# Tuning a helical minibinder against MutT

The target is the 8-oxo-dGTP pyrophosphatase MutT from Nonomuraea, a member of the NUDIX family. The site is a helical patch on its surface, together with nearby loops.

Target sequence: MPPLHTPRPGPALPSPAGGVMGEAGQLLPFDLLKAQVKANLALLRPVSAPVGDGLRRAAVAVCVLRDGERPPYTIVIKRAARGRNAGQWALPGGRLEDGEQATEGALRELAEETAVTGMEVAGVLDDYVTDSGFVITPVVAFGGPADPRPDAREVASVHRVPLDRLLAPGVPRWNQGLLQMPLGPGIVIHAPTGAILWQFAEVALRGRELRVSGVSQPHWTRT

The binder has 63 residues in two helices and starts as: DPDEEFFRRFRLEVRITTRNLVRAARELRADPGDRIAAALVRYNIRRLRELFSAERAYRAARR

The predicted pose of the binder on its target:
Amino acid sequence: MPPLHTPRPGPALPSPAGGVMGEAGQLLPFDLLKAQVKANLALLRPVSAPVGDGLRRAAVAVCVLRDGERPPYTIVIKRAARGRNAGQWALPGGRLEDGEQATEGALRELAEETAVTGMEVAGVLDDYVTDSGFVITPVVAFGGPADPRPDAREVASVHRVPLDRLLAPGVPRWNQGLLQMPLGPGIVIHAPTGAILWQFAEVALRGRELRVSGVSQPHWTRT
Amino acid sequence: DPDEEFFRRFRLEVRITTRNLVRAARELRADPGDRIAAALVRYNIRRLRELFSAERAYRAARR
């Protein structure tokens, strides 16, 4: 006599991680995870934004790093206290050099800012156009093991985020019209970085379809 | 509507899992020694079984 108005799904559809999580909520082993992510990214057909309107090109790295027997992780950084974006959460990355492809730039910046090298590109996500006039190309890459270390001139701190944290209940969340990615104690990340990580989780990890060009950055929401 | 939400999620997961299975099976057929493709075939078959088992349980709970 379960009435229609009480139909909670039973103990579950498996975790919303679809393409990369087993029935116990564990990620696929690293090499299977890499293969599945590459396949999911191949289906995306990433949107490239035109750059001819005074926009500047940047690239960021969504890295996936092997951690021995532990689940793989990505990294986020806190920018150094000076300069543009001081104190903000970001993915490793920066402006592209003349003639540099986004994949080259993302990996160069990753190495410079965190000492992480030896990465294999798995694909790219959609360009995100920032309010400040950057076109950011997110590059997904696999590697490790590594020991990420901040370059103190550009990076105040480097933080490891286990990949399954991106898939946890309550991620993403919305606060007054703004996307938030709550990825750990004191780590709440907004667009652009949060939007990029949301697309990474939905598309690369879950095999879903999602575009994030419409996700607002904090300063334009008039909250 | 909870029923619409459950079946929407179910159909989405079945679609994604089937696509992943077909792709892995195609890769395995092209290279029968591809251990990664073989493992992904097995994984996605297990996932489909789990999804249909969850759907049967949901329907039984609705009666």
């Amino acid at each position: 006599m379960p009435p229609l108005h009480t139909p909670r799904p039973g103990p579950a559809l498996p975790s919303p991680a679809g393409g990369v999580m087993g029935e116990a909520g564990q990620l696929l082993p690293f090499d299977l995870l890499k293969a599945q992510v590459k396949a999911n990214l191949a289906l995306l057909r990433p949107v490239s934004a035109p750059v001819g309107d005074g926009l500047r090109r940047a690239a960021v790295a969504v890295c996936v790093l092997r951690d021995g027997e532990r689940p793989p992780y990505t990294i986020v950084i806190k920018r150094a206290a000076r300069g543009r974006n001081a104190g903000q959460w970001a993915l490793p990355g920066g402006r592209l050099e003349d003639g540099e492809q986004a994949t080259e730039g993302a990996l160069r910046e990753l190495a410079e800012e965190t000492a992480v090298t030896g990465m294999e590109v798995a694909g790219v996500l959609d360009d995100y156009v920032t309010d400040s006039g950057f076109v950011i190309t997110p590059v997904v890459a696999f590697g490790g093991p590594a020991d990420p270390r901040p370059d103190a001139r550009e990076v105040a701190s480097v933080h490891r985020v286990p990949l399954d944290r991106l898939l946890a209940p309550g991620v993403p969340r919305w606060n007054q019209g703004l996307l938030q990615m709550p990825l750990g104690p004191g780590i709440v990340i907004h667009a652009p970085t949060g939007a990029i990580l949301w697309q990474f989780a939905e598309v690369a990890l879950r095999g879903r379809e999602l575009r994030v060009s419409g996700v607002s950055q904090p300063h334009w929401t008039r909250t | 509507d909870p029923d619409e939400e459950f079946f929407r999620r179910f159909r989405l997961e079945v679609r994604i899992t089937t696509r992943n299975l077909v792709r892995a099976a195609r890769e395995l057929r092209a290279d029968p020694g591809d251990r990664i493709a073989a493992a992904l075939v097995r994984y996605n078959i297990r996932r489909l079984r789990e999804l249909f088992s969850a759907e049967r349980a949901y329907r039984a709970a609705r009666r």

All structures and binding effects here are model predictions, so experiments could tell a different story.

Initially, the binder's first helix touches target residues including Leu13, Gln36 and Arg208, while its second covers target Leu32 and reaches Pro14. Each round makes replacements in the incumbent, the best binder so far.

## 1. F10V and R63D

If the F10V and R63D variant were built, would it beat the incumbent? Probably not; they are predicted to be even, so the incumbent stays.

Binder Phe10, in helix 1, rests against target Leu13. The smaller valine loses that contact, and the pose shifts. Binder position 63, at the tail, has no lasting contact either way. The Phe10 contact therefore seems dispensable.

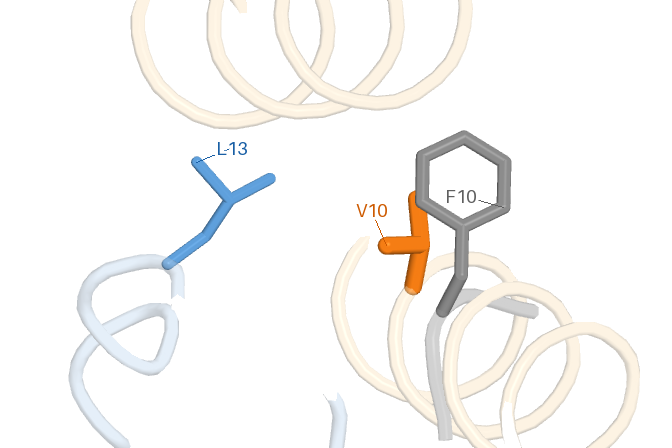
F10V beside target Leu13, with the old side chain gray, the new one orange and the target's residues blue. Here and below, any dashes link polar atoms that lie close in one sampled model; a bond that most other predictions lack is treated as absent in the text.

## 2. I16Q and R62A

Do I16Q and R62A leave binding intact? No, predicted binding is badly impaired.

Binder Ile16, in helix 1, lies against target Gly207 and Arg208, whereas binder Arg62 has no steady partner. The variant cannot be placed reliably. Making a packing residue polar is the likelier cause, though the replacements are not tested separately.

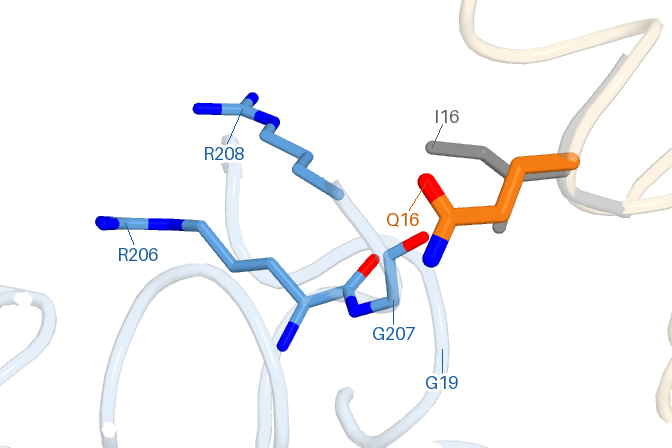
I16Q laid onto the incumbent's pose, near target Arg206, Gly207 and Arg208.

## 3. V22R and I36E

What is the likely effect of V22R with I36E? A large loss in predicted binding.

Binder Val22 makes no steady contact, but Ile36, in helix 2, packs against target Asp31 and Leu32. No convincing complex emerges afterward. Glutamate may both weaken that packing and repel the aspartate, although V22R could contribute.

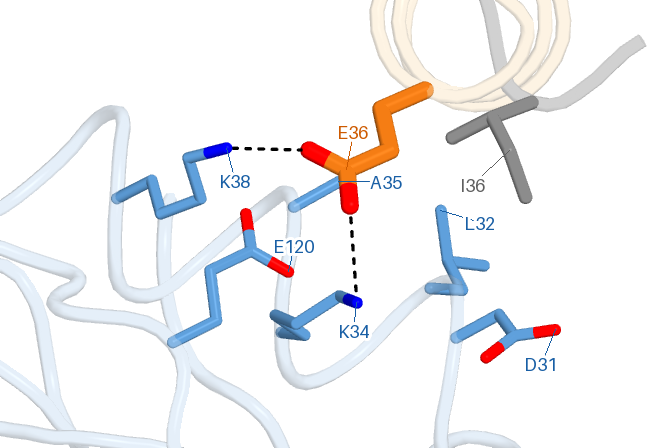
I36E near target Asp31, Leu32 and Ala35.

## 4. I16L and Y58Q

Is the pair I16L and Y58Q affinity-enhancing, affinity-reducing or affinity-neutral? Strongly affinity-reducing, in the model.

Binder Tyr58 has no stable target contact, so suspicion again falls on position 16. Leucine is as hydrophobic as isoleucine but branches differently, hinting that shape matters against target Gly207 and Arg208. With two replacements and no dependable pose, this remains an inference.

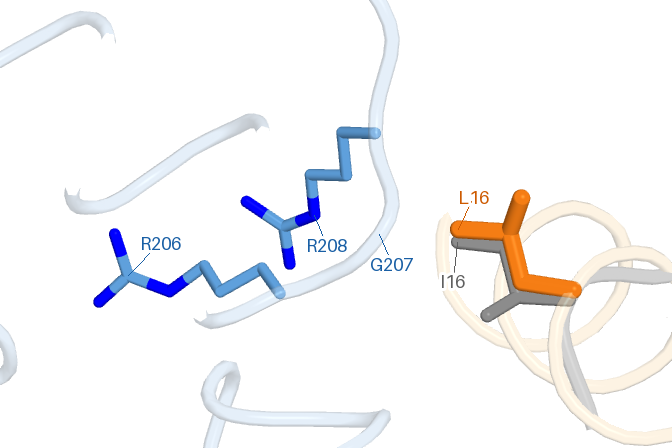
I16L laid onto the incumbent's pose, beside target Arg206, Gly207 and Arg208.

## 5. R23F and Y43T

Is binding worse or better with R23F and Y43T? It is predicted to be far worse.

Binder Arg23, in helix 1, touches target Ala39. Binder Tyr43, in helix 2, meets target Leu28 and Met21 and hydrogen-bonds to the latter's backbone. The variant has no trustworthy pose. Threonine may be too short, or phenylalanine may fit poorly.

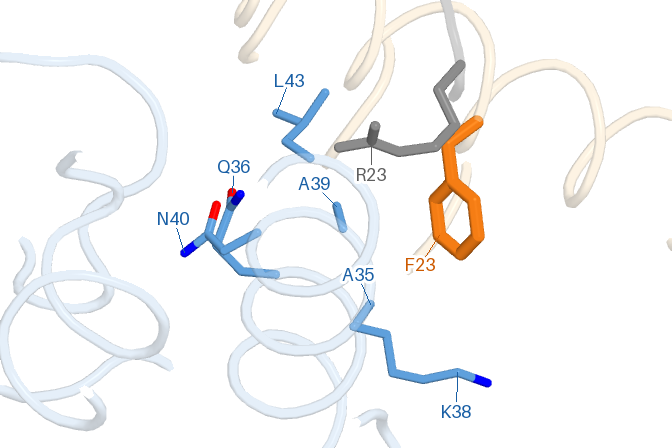
R23F near target Gln36, Ala39 and Leu43.

## 6. A39G

Assuming the A39G variant were built, would it outbind the incumbent? Probably not; it is expected to fall far short.

Binder Ala39, in helix 2, sits against target Leu32, and with glycine the binder finds no clear placement. Glycine removes the contacting methyl group and tends to destabilize helices; either could explain the loss.

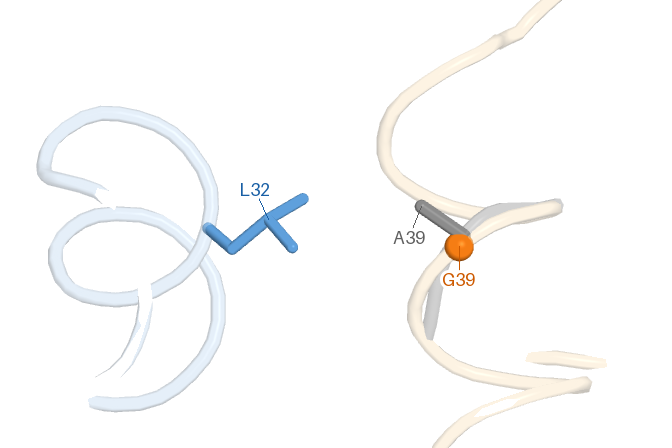
A39G laid onto the incumbent's pose, beside target Leu32.

## 7. E13R

Does binding survive E13R intact? No, modelled binding suffers severely.

Binder Glu13, in helix 1, forms a salt bridge with target Arg208. Arginine puts a positive charge opposite another, which plausibly explains why no reliable complex is found.

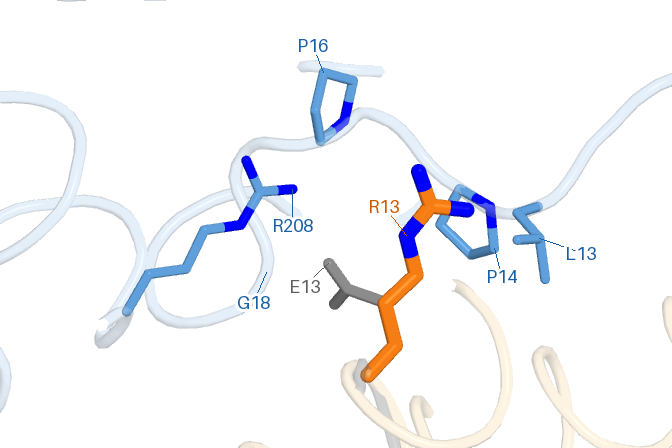
E13R laid onto the incumbent's pose, near target Pro14, Pro16 and Arg208.

## 8. L12D

What is L12D likely to do? It brings a predicted gain in binding, and the variant becomes the incumbent.

Binder Leu12, in helix 1, leans on target Arg208. Aspartate holds no steady contact, while binder Ala54 gains packing against target Pro14. A negative charge may suit the arginine's neighborhood, but the contacts alone do not explain the gain.

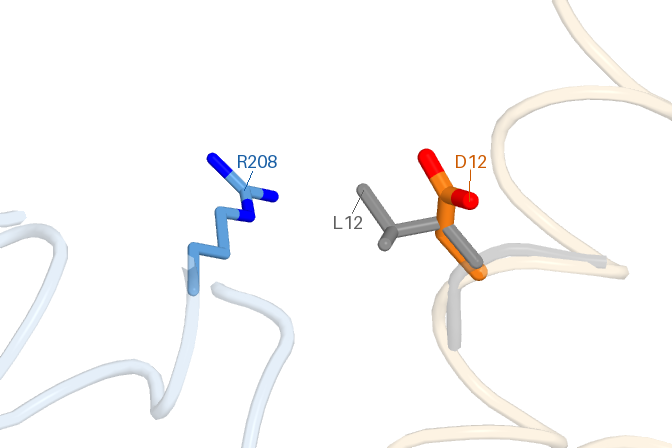
L12D beside target Arg208.

## 9. A39Y and A54I

Do A39Y and A54I enhance affinity, reduce it or leave it alone? They sharply reduce computed affinity.

These helix 2 alanines touch target Leu32 and Pro14 respectively, and the enlarged variant cannot be positioned with confidence. Crowding at either spot could be responsible. Together with round 6, this suggests that alanine is a good size for binder position 39.

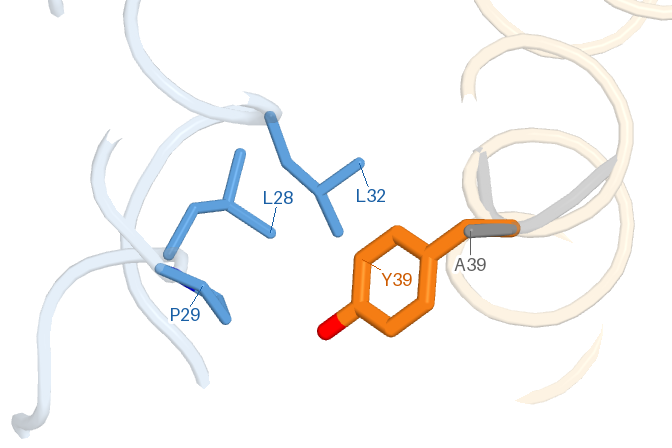
A39Y laid onto the incumbent's pose, near target Leu28, Pro29 and Leu32.

## 10. L40H and E50Y

Is binding better or worse after L40H and E50Y? Much worse, by prediction.

In helix 2, binder Leu40 packs against target Leu32, while binder Glu50 only grazes target Pro14. No credible pose remains. Polar histidine may spoil the leucine pairing, though the tyrosine cannot be cleared.

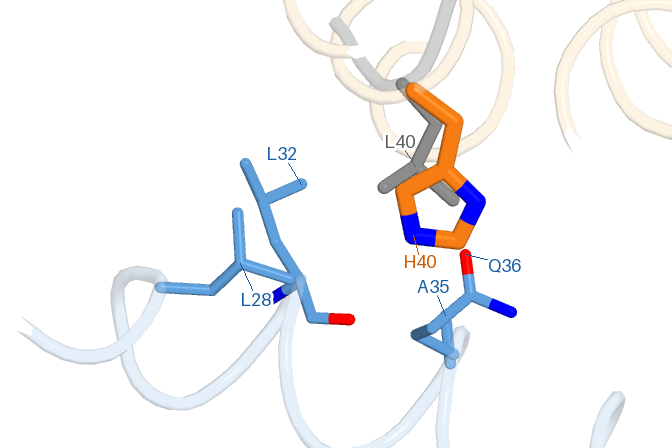
L40H laid onto the incumbent's pose, near target Leu28, Leu32 and Gln36.

## 11. R23H and Y43H

Would a variant built with R23H and Y43H beat the incumbent? Most likely yes, according to the model, and both replacements carry forward.

Binder His23 keeps the contact with target Ala39. Binder Tyr43 touches only target Leu28 in the incumbent; His43 retains that and hydrogen-bonds to the target Met21 backbone. Binder Arg46 gains packing against target Glu23, and binder Arg47 bonds to the target Ser15 backbone. Compact polar rings seem to suit these positions better than round 5's pair, though neither earns the credit alone.

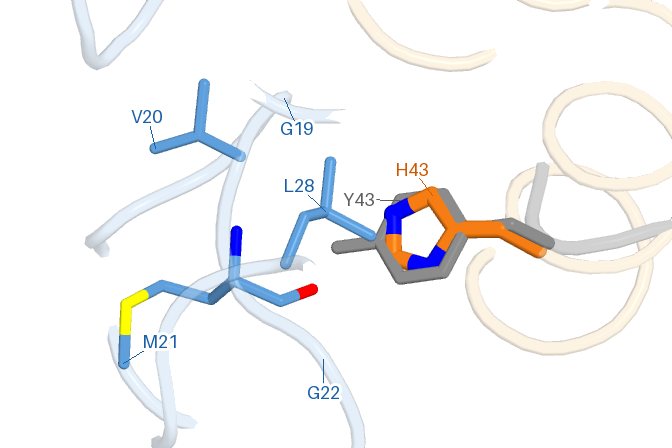
Y43H near target Met21 and Leu28.

## 12. L40W

Does L40W leave binding intact? No, it greatly impairs predicted binding.

Binder Leu40 lies against target Leu32, and tryptophan leaves the binder without a dependable placement. Its rigid rings are probably too bulky. Like round 10, this suggests a preference for a moderate aliphatic side chain.

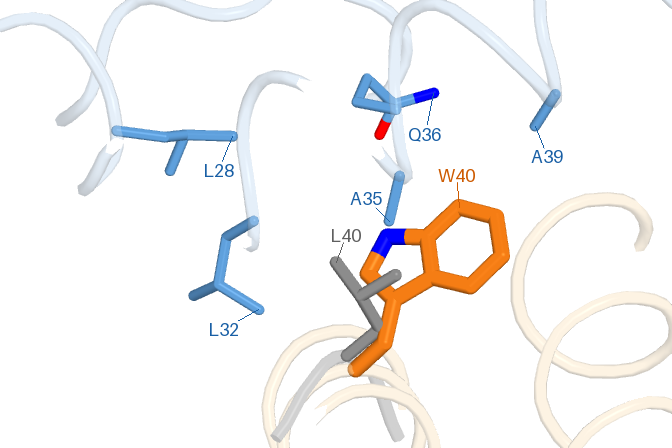
L40W among target Leu28, Leu32, Ala35 and Gln36.

## 13. I36M

What effect should we expect from I36M? A large loss in modelled binding.

Methionine still touches target Asp31 and Leu32. Binder Leu40 even gains target Ala35, and binder Arg47 bonds to the target Gly18 backbone. However, binder Asn20 loses its hydrogen bond to target Gln36. The longer side chain may nudge the helices into a poorer fit.

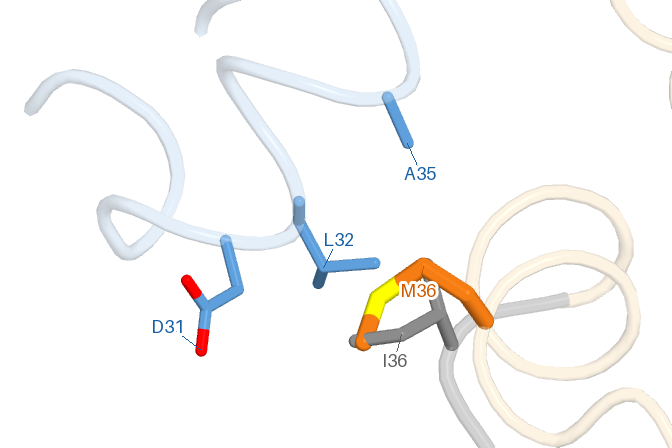
I36M beside target Asp31, Leu32 and Ala35.

## 14. E13Q and I36E

Are E13Q and I36E together affinity-enhancing, affinity-reducing or neutral? They are predicted to be heavily affinity-reducing.

Binder position 13 trades its salt bridge with target Arg208 for contact with target Pro16. Binder position 36 moves from target Asp31 and Leu32 to Ala35, and binder Asn20 and His43 lose their hydrogen bonds. Binder Asp12 now pairs with target Arg208, and binder Leu40 reaches target Ala35 and Gln36, but these additions apparently cannot compensate.

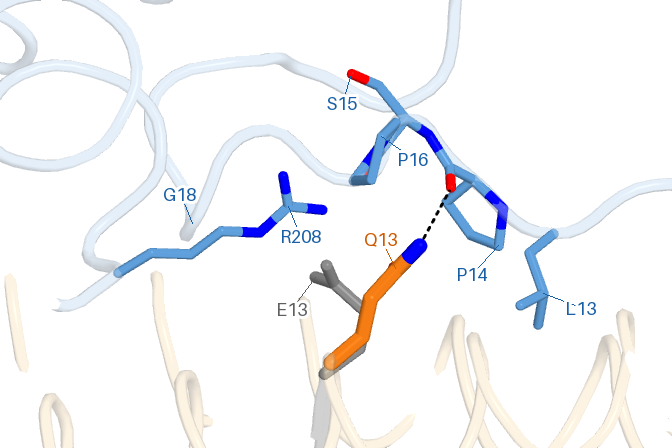
E13Q near target Pro16 and Arg208.

## 15. A61M

Is binding worse or better with A61M? Neither; predicted binding is about unchanged, and the incumbent stays.

Binder Ala61, late in helix 2, touches target Pro11, whereas methionine finds no steady partner. Binder His43 also loses its bond to target Met21. Neither contact appears essential.

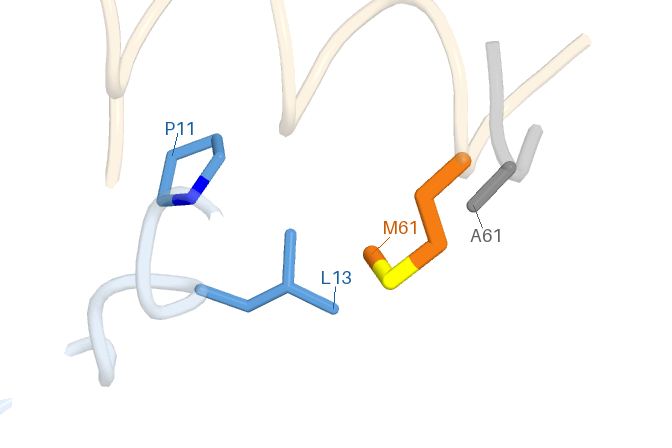
A61M near target Pro11 and Leu13.

## 16. R9E and N44H

If built, would the R9E and N44H variant outbind the incumbent? Most likely yes; predicted binding improves, and both replacements are kept.

Binder Arg9, in helix 1, skims target Leu13 and Pro16, and glutamate skims only Leu13. Binder Asn44, in helix 2, scarcely reaches target Gln36, but histidine hydrogen-bonds to it. Binder His43 loses its backbone bond, and binder Arg46 leaves target Glu23. The new bond could explain the gain, though the charge reversal may also help.

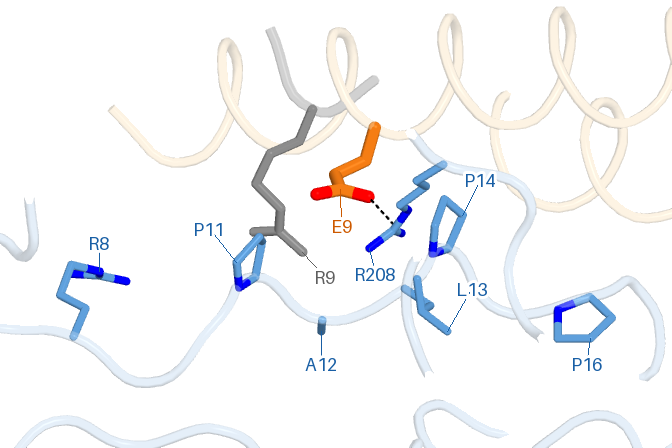
R9E near target Leu13, Pro16 and Arg208.

## 17. F10L

Does F10L leave binding intact? Yes, predicted binding is essentially untouched, and the incumbent stays.

Neither phenylalanine nor leucine at binder position 10 holds a steady contact here. Binder Arg46 regains target Glu23 without evident benefit. As in round 1, position 10 looks tolerant.

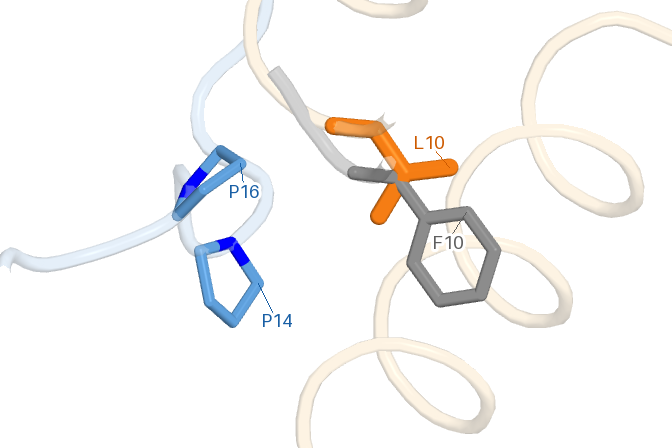
F10L near target Pro14 and Pro16.

## What this target wants

The best design comes from round 16 and carries R9E, L12D, R23H, Y43H and N44H. It is predicted to bind far better than the start, with a confidently modelled interface.

Its sequence is: DPDEEFFREFRDEVRITTRNLVHAARELRADPGDRIAAALVRHHIRRLRELFSAERAYRAARR

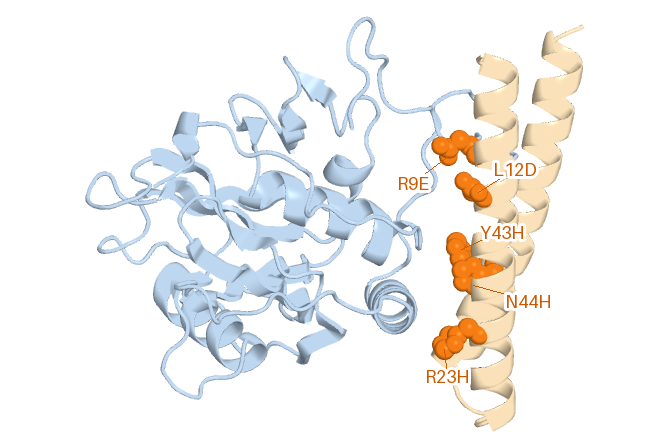
The final complex, with the target pale blue, the binder pale orange and side chains that differ from the start as orange spheres.

On binder helix 1, the predictions favor acidic Glu13 opposite target Arg208, aspartate over leucine at position 12, and branched Ile16 against target Gly207 and Arg208. Binder Arg19, never varied, touches target Leu43 and bonds to the target Gly207 backbone. Polar binder residues Asn20 and His44 hydrogen-bond to target Gln36 from both helices.

On helix 2, they favor a closely fitted hydrophobic group of binder Ile36, Ala39 and Leu40 around target Leu32, with binder Leu51 against target Pro14. Histidines at binder positions 23 and 43 are favored as a pair, meeting target Ala39 and Leu28.

The predictions argue against reversing the charge at binder position 13 or reshaping positions 36, 39, 40 and probably 16, even with another hydrophobic residue. Binder positions 10, 61 and 63 appear more forgiving.